Ranking nanobody variants against Paracoccus chorismate mutase

The starting design is a 118-residue nanobody that sits against a largely helical surface of chorismate mutase from Paracoccus. Every structure and binding outcome here comes from computation rather than measurement.

Target sequence: MREIRSAGLAPKAGRVHFRRMSIDTPLPPESRMHDLRKRIDALDSRLVALLAERSRLIDEAAAIKLQENLPARISTRVEEVALNARRRAEVEGLNPELAERLWRLMMEYFIAQEDAVLSPDP

Starting design: EVQLLESGGGEVQPGGSLRLSCAASGFAVSTSNMHWYRQAPGKQREWVSTITSTGMILYAESVKGRFTISRDNAKNTLYLQMSSLRAEDTAVYYCARLNFSIPPSPVWGQGTLVTVKP

Modelled complex:
């Protein structure tokens, strides 16, 4: 809370040992939120790395589609991927609706990009 | 800045051979999916061959067995060795970087003309 007007020399007397605010007890809520955000940031970095790896595999799939004369959108596969995302979400305890929306967003993005490969314009 | 520059086109007799080169700058060919396309007069551009970042190699049926794609990572250059050329291979040949996950993409070269004289 920014509304707390402390006298300024906070770090020194912060070694006060009482249950509400003590040097040897849990840090203030702002510090705990900061630590939580660091954990979220670290997890987001790992998620982006996994998405980058997935993107490279989708690039490989597009190359195969060129050889096999397959379209960017294969509707039965789109529905299968969406269903699998929901099933995996149920196993992991993630909301299946959220997982489906995320995977459909990614699929639409890559299908649009694959159209550039499969239908090139000079 | 990402750029592609093709070279090696020219005139050749049926049954002859040519080697096309594509010099890349601004990225490593080894980390990209690299493609050859061609466009004959009055036709749509068509895919010819691909080498992926993992080294997977793919060919259009019309060129399989006659064309060989390769790359030289040290020279950052993509190649297309064409042999047993036919009149229907006459086209402007383009190299392309097509990676959806790493912009800029698509990136096209300016093309090099291959003419197979009847």
């Amino acid at each position: 809370m920014r509304e707390i007007r402390s006298a300024g020399l906070a770090p020194k007397a912060g070694r006060v040992h009482f249950r509400r605010m003590s040097i040897d007890t849990p840090l203030p809520p702002e510090s705990r939120m900061h630590d939580l955000r660091k954990r979220i940031d670290a997890l987001d970095s790992r998620l982006v790395a996994l998405l980058a790896e997935r993107s490279r595999l989708i690039d490989e799939a597009a190359a195969i589609k060129l050889q096999e004369n397959l379209p960017a959108r294969i509707s039965t596969r789109v529905e299968e991927v969406a269903l699998n995302a929901r099933r995996r979400a149920e196993v992991e305890g993630l909301n299946p609706e959220l997982a489906e929306r995320l995977w459909r967003l990614m699929m639409e993005y890559f299908i649009a990009q694959e159209d550039a490969v499969l239908s090139p314009d000079p | 800045e990402v750029q592609l520059l093709e070279s090696g086109g020219g005139e050749v007799q049926p049954g002859g051979s040519l080697r096309l080169s594509c010099a890349a700058s601004g990225f490593a060919v080894s980390t990209s999916n690299m493609h050859w396309y061609r466009q004959a007069p009055g036709k749509q551009r068509e895919w010819v061959s691909t080498i992926t970042s993992t080294g997977m190699i793919l060919y259009a049926e019309s060129v399989k067995g006659r064309f060989t794609i390769s790359r030289d990572n040290a020279k950052n250059t993509l190649y297309l060795q064409m042999s047993s050329l036919r009149a229907e291979d006459t086209a402007v040949y383009y190299c392309a970087r097509l990676n959806f996950s790493i912009p800029p993409s698509p990136v096209w070269g300016q093309g090099t003309l291959v003419t197979v004289k009847p």

Numbering runs sequentially along each chain, not by an antibody scheme. The binder's CDR2 loop lies on target Glu60, Ala63, Ile64 and Gln67, while CDR3 hydrogen-bonds to target Asp59 and reaches across to Gln113 and Val117. In the binder's framework, Trp47 covers target Leu66 and Gln67, and Arg45 meets target Pro120 and Pro122. Each round edits the best binder so far, called the parent sequence, and is compared with it.

Problem 1. P106L replaces CDR3's Pro106, which makes no lasting target contact. What is the predicted consequence for binding?

Solution. Predicted binding is enhanced, and the edit is kept. Leu106 rests against target Ala116 and Val117. This added nonpolar contact probably outweighs the contacts lost by binder Leu98 and Phe100.

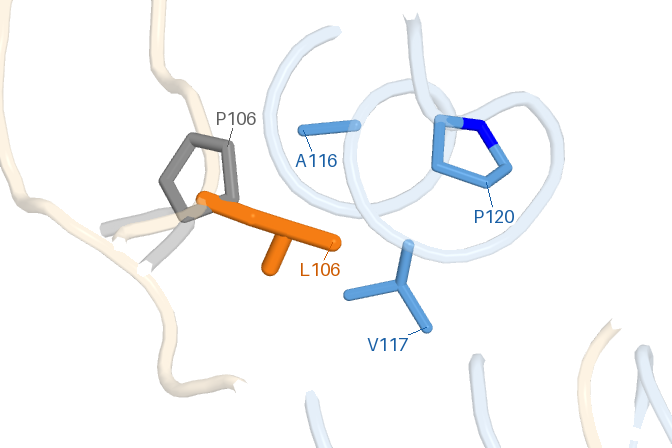
P106L, with the old side chain gray, the new one orange, and target Ala116, Val117 and Pro120 blue. The close-ups each come from a single predicted structure, whose polar contacts are dashed; the discussion ignores those that don't recur across predictions.

Problem 2. CDR2's Met56 lies against target Glu60 and Ile64. Does M56L enhance modelled binding?

Solution. No, it is essentially unaltered in the model, so the parent sequence stays. Leucine touches the same pair, apparently serving about as well.

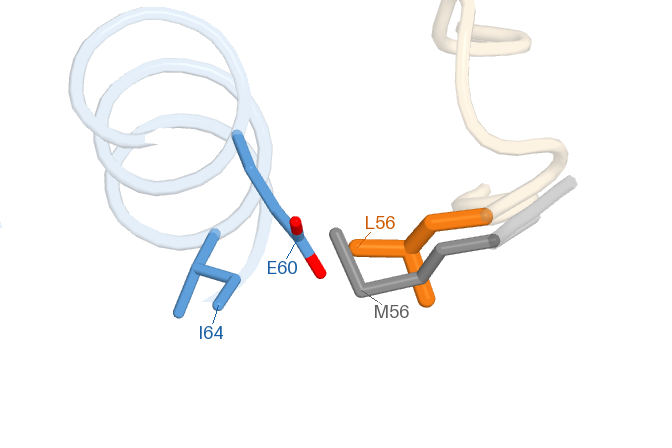
M56L beside target Glu60 and Ile64.

Problem 3. CDR2's Thr54 only grazes target Glu60. Is it true that T54S leaves predicted binding unaffected?

Solution. Yes, the prediction is essentially unaffected, and threonine stays. Ser54 hydrogen-bonds to target Glu60, without evident benefit.

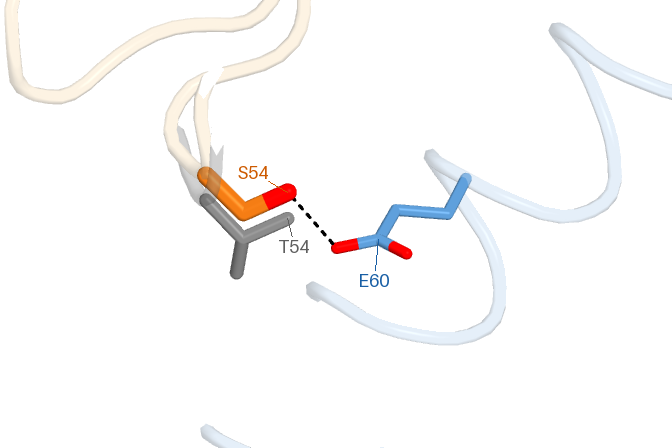
T54S beside target Glu60.

Problem 4. CDR3's Phe100 now only brushes target Ser55, Asp59, Tyr109 and Gln113. Is computed binding diminished by F100Y?

Solution. No; computed binding is greatly enhanced, and the edit is kept. Tyr100 presses against target Asp59 and Gln113, hydrogen-bonds to Asp59 and makes a backbone hydrogen bond with target Tyr109. The added hydroxyl suits a carboxylate and likely anchors the ring.

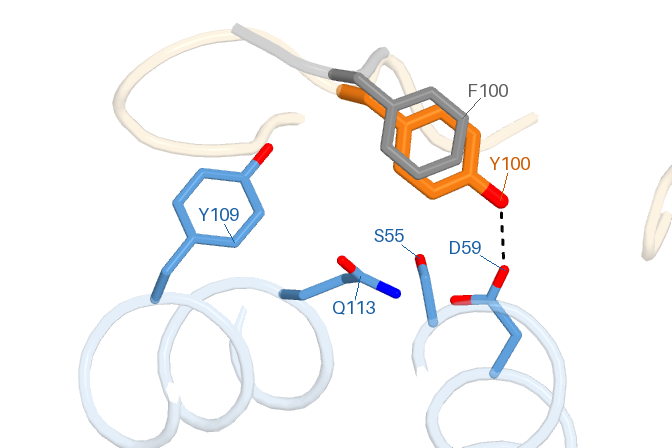
F100Y among target Ser55, Asp59, Tyr109 and Gln113.

Problem 5. Binder Tyr100 engages target Asp59, Tyr109 and Gln113. Would Y100G give a better predicted binder?

Solution. No, a worse one is predicted, so tyrosine stays. Gly100 holds no steady contact, and binder Ser101 loses its bond to target Tyr109, suggesting a looser loop.

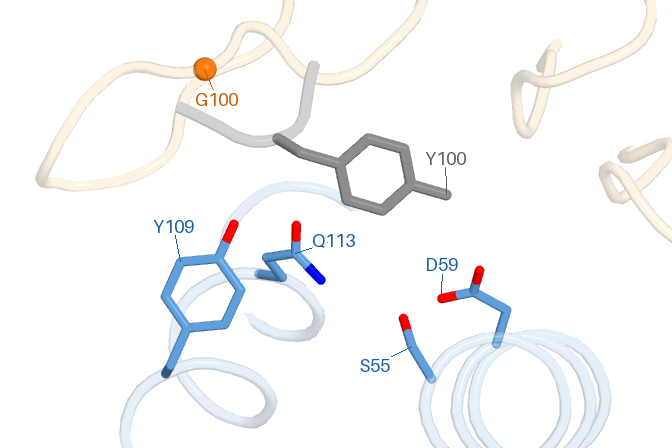
Y100G among target Ser55, Asp59, Tyr109 and Gln113.

Problem 6. CDR3's Ser101 makes a backbone hydrogen bond with target Tyr109. Is S101V expected to increase affinity?

Solution. No; a large decrease is expected, and serine stays. Val101 loses the bond and hardly reaches target Tyr109. Its extra bulk may disturb the loop's fit.

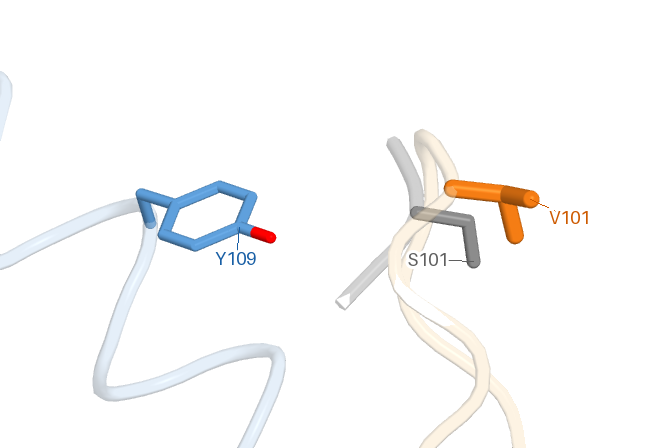
S101V beside target Tyr109.

Problem 7. S101W puts tryptophan in place of that same serine bonded to target Tyr109. What happens to predicted binding?

Solution. Predicted binding is sharply reduced, and the edit is dropped. Trp101 also loses the bond and merely skims target Tyr109. Both results suggest a need for something small or polar here.

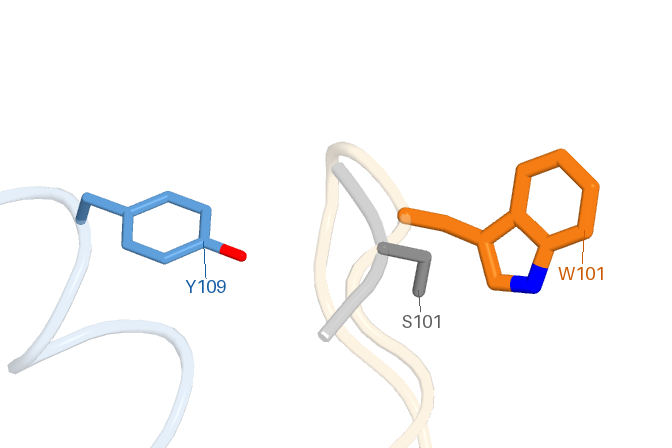
S101W beside target Tyr109.

Problem 8. CDR1's Asn33 hydrogen-bonds to the backbone of target Asp59. Does N33L enhance modelled binding?

Solution. No, modelled binding is greatly diminished, so asparagine stays. Leu33 touches target Asp59, but its side chain cannot hydrogen-bond. Binder Tyr100 also loses its packing on target Asp59 and its bond with Tyr109, which probably adds to the cost.

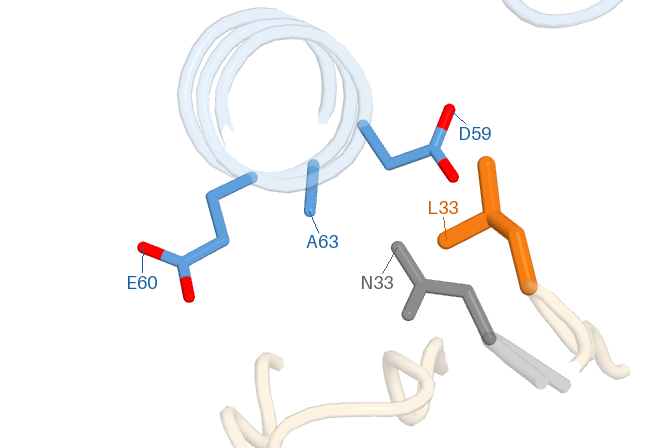
N33L near target Asp59, Glu60 and Ala63.

Problem 9. Binder Asn33 and Tyr100 both bond to target Asp59, the tyrosine also meeting target Tyr109 and Gln113. Would N33D+Y100R leave predicted binding unaffected?

Solution. No, binding is predicted to drop, and neither edit is kept. Arg100 forms a salt bridge with target Asp59 and bonds to Tyr109 and Gln113, but Asp33 puts a negative charge beside that same aspartate. Repulsion may offset the bridge, though the two edits' effects cannot be separated.

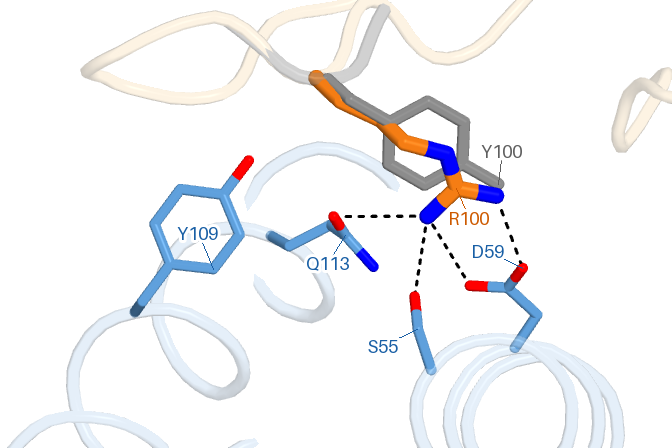
Y100R among target Ser55, Asp59, Tyr109 and Gln113.

Problem 10. CDR3's Leu98 leans on target Gln113. Is computed binding diminished by L98G?

Solution. Yes, computed binding is greatly diminished, and leucine stays. Gly98 has no lasting contact, and binder Tyr100 loses its hold on target Asp59. The leucine may both fill space and brace the tyrosine.

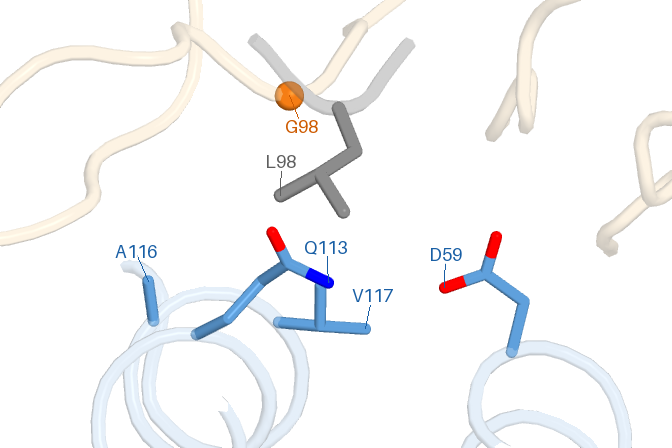
L98G near target Asp59, Gln113, Ala116 and Val117.

Problem 11. N33Y replaces the binder asparagine bonded to the backbone of target Asp59. Would it give a better predicted binder?

Solution. No, a far worse one is predicted, and the edit is dropped. Tyr33 meets target Asp59 and Ala62 and bonds to the backbone of Ala63. The old bond and binder Tyr100's packing on target Asp59 are lost, but the contacts hardly explain so large a fall.

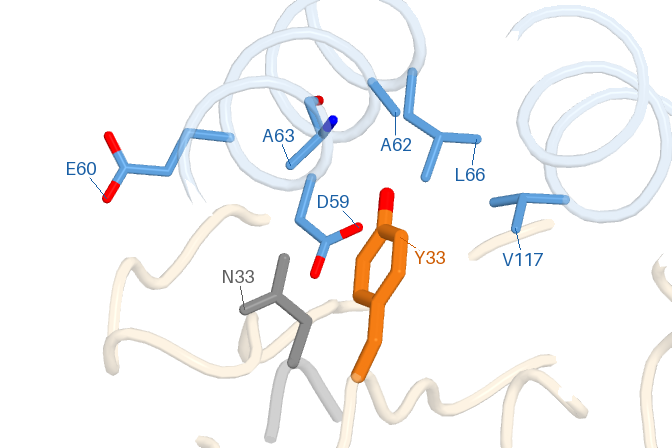
N33Y near target Asp59, Ala62, Ala63 and Val117.

Problem 12. Binder Asn33 bonds to target Asp59, while CDR2's Leu58 rests on target Ala63 and Gln67. Is N33F+L58T expected to increase affinity?

Solution. Yes, an increase is expected, and both edits join the parent sequence. Phe33 spans target Asp59, Ala62, Ala63 and Val117. Thr58 keeps leucine's contacts and adds a hydrogen bond to the backbone of target Ala63, while binder Thr50, Thr52 and Thr54 gain packing. CDR2 may sit more snugly, but neither edit can be credited alone.

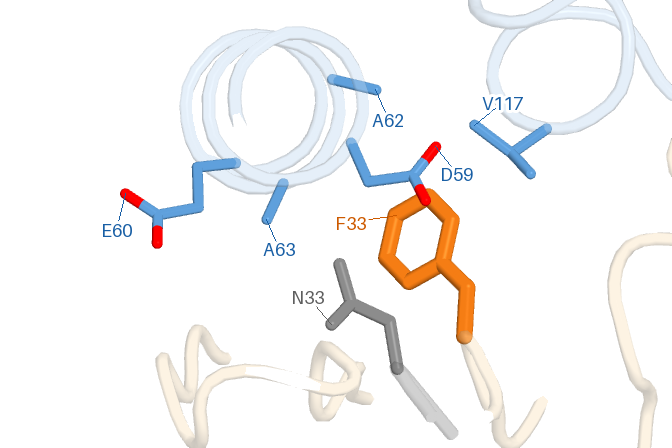
N33F near target Asp59, Ala62, Ala63 and Val117.

Problem 13. In this parent sequence, Tyr100 still engages target Asp59, Tyr109 and Gln113. What does Y100G now do to predicted binding?

Solution. Predicted binding is reduced again, and tyrosine stays. Gly100 only grazes target Tyr109, binder Ser101 loses its bond, and binder Phe33 leaves target Ala63 and Val117. The tyrosine seems to support its neighbours.

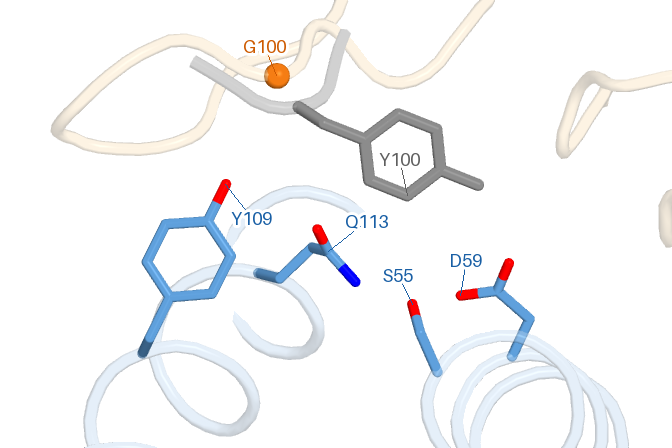
Y100G among target Ser55, Asp59, Tyr109 and Gln113.

Problem 14. Binder Thr58 bonds to target Ala63 and touches Gln67, while binder Leu98 meets target Gln113. Does T58V+L98E enhance modelled binding?

Solution. No, modelled binding is greatly diminished, and both edits are dropped. Val58 keeps the packing but loses the hydrogen bond, while Glu98 touches and bonds to target Gln113. The missing hydroxyl, a partly buried charge or both could be responsible.

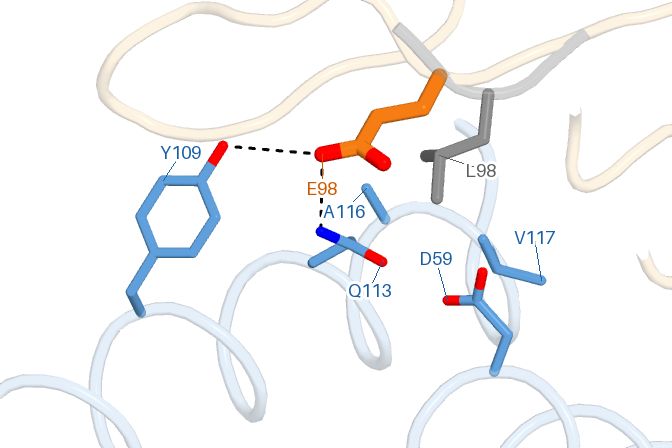
L98E near target Asp59, Tyr109, Gln113, Ala116 and Val117.

Problem 15. Binder Met56 still lies against target Glu60 and Ile64. Is it true that M56F leaves predicted binding unaffected?

Solution. No, binding is predicted to drop, so methionine stays. Phe56 adds contact with target Ala63, but binder Phe33 loses target Ala63 and Val117, and binder Tyr100 loses its bond to target Asp59. The rigid ring may crowd the interface.

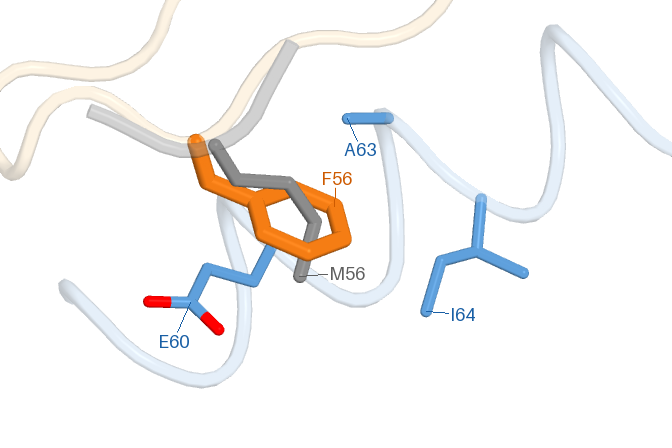
M56F beside target Glu60, Ala63 and Ile64.

Problem 16. CDR2's Tyr59 makes a backbone hydrogen bond with target Gln67. Is computed binding diminished by Y59V?

Solution. No, computed binding is about the same, and the parent sequence stays. Val59 keeps the bond, presumably because it does not depend on the side chain.

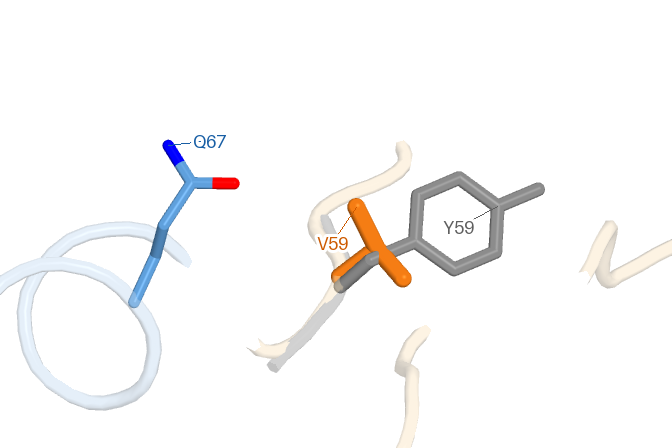
Y59V beside target Gln67.

Problem 17. Binder Thr54 now rests on target Arg56 and hydrogen-bonds to target Glu60. Would T54S give a better predicted binder?

Solution. No, a worse one is predicted, and threonine stays. Ser54 keeps the bond but loses target Arg56, and binder Tyr100 loses packing on target Asp59. Threonine's methyl group probably matters now because it has a partner that it lacked in round 3.

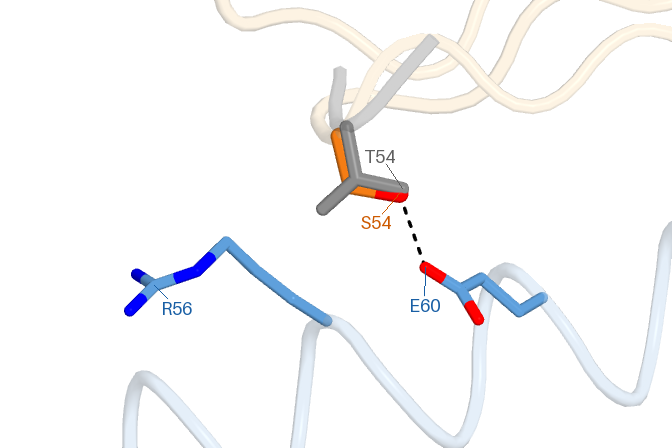
T54S beside target Arg56 and Glu60.

The best design overall comes from round 12 and carries N33F+L58T+F100Y+P106L. It is predicted to bind far better than the start, and its interface is modelled with confidence.

Final design: EVQLLESGGGEVQPGGSLRLSCAASGFAVSTSFMHWYRQAPGKQREWVSTITSTGMITYAESVKGRFTISRDNAKNTLYLQMSSLRAEDTAVYYCARLNYSIPPSLVWGQGTLVTVKP

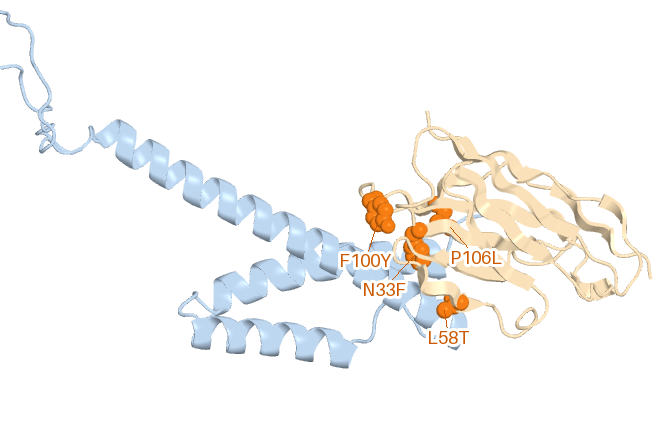
The whole final complex, with the target pale blue, the binder pale orange and side chains that differ from the start as orange spheres.

Against this target, the predictions favor a CDR3 built around binder Tyr100, whose ring and hydroxyl suit target Asp59 and Gln113. Beside it they favor a small, polar Ser101 at target Tyr109, and leucines at binder positions 98 and 106 to cover target Gln113, Val117 and Pro120. Around target Ala63 they favor binder Phe33 and Thr58 as a pair, supplying a nonpolar ring and a small hydrogen-bond donor. Binder position 54 does best with threonine once it reaches target Arg56, position 56 suits a nonpolar, non-aromatic side chain, and position 59 accepts tyrosine or valine.

The predictions advise against glycine at binder positions 98 or 100, valine or tryptophan at 101, phenylalanine at 56, and leucine or tyrosine as lone edits at 33. Acidic residues at 33 and 98 are also suspect, although each appears only alongside another edit.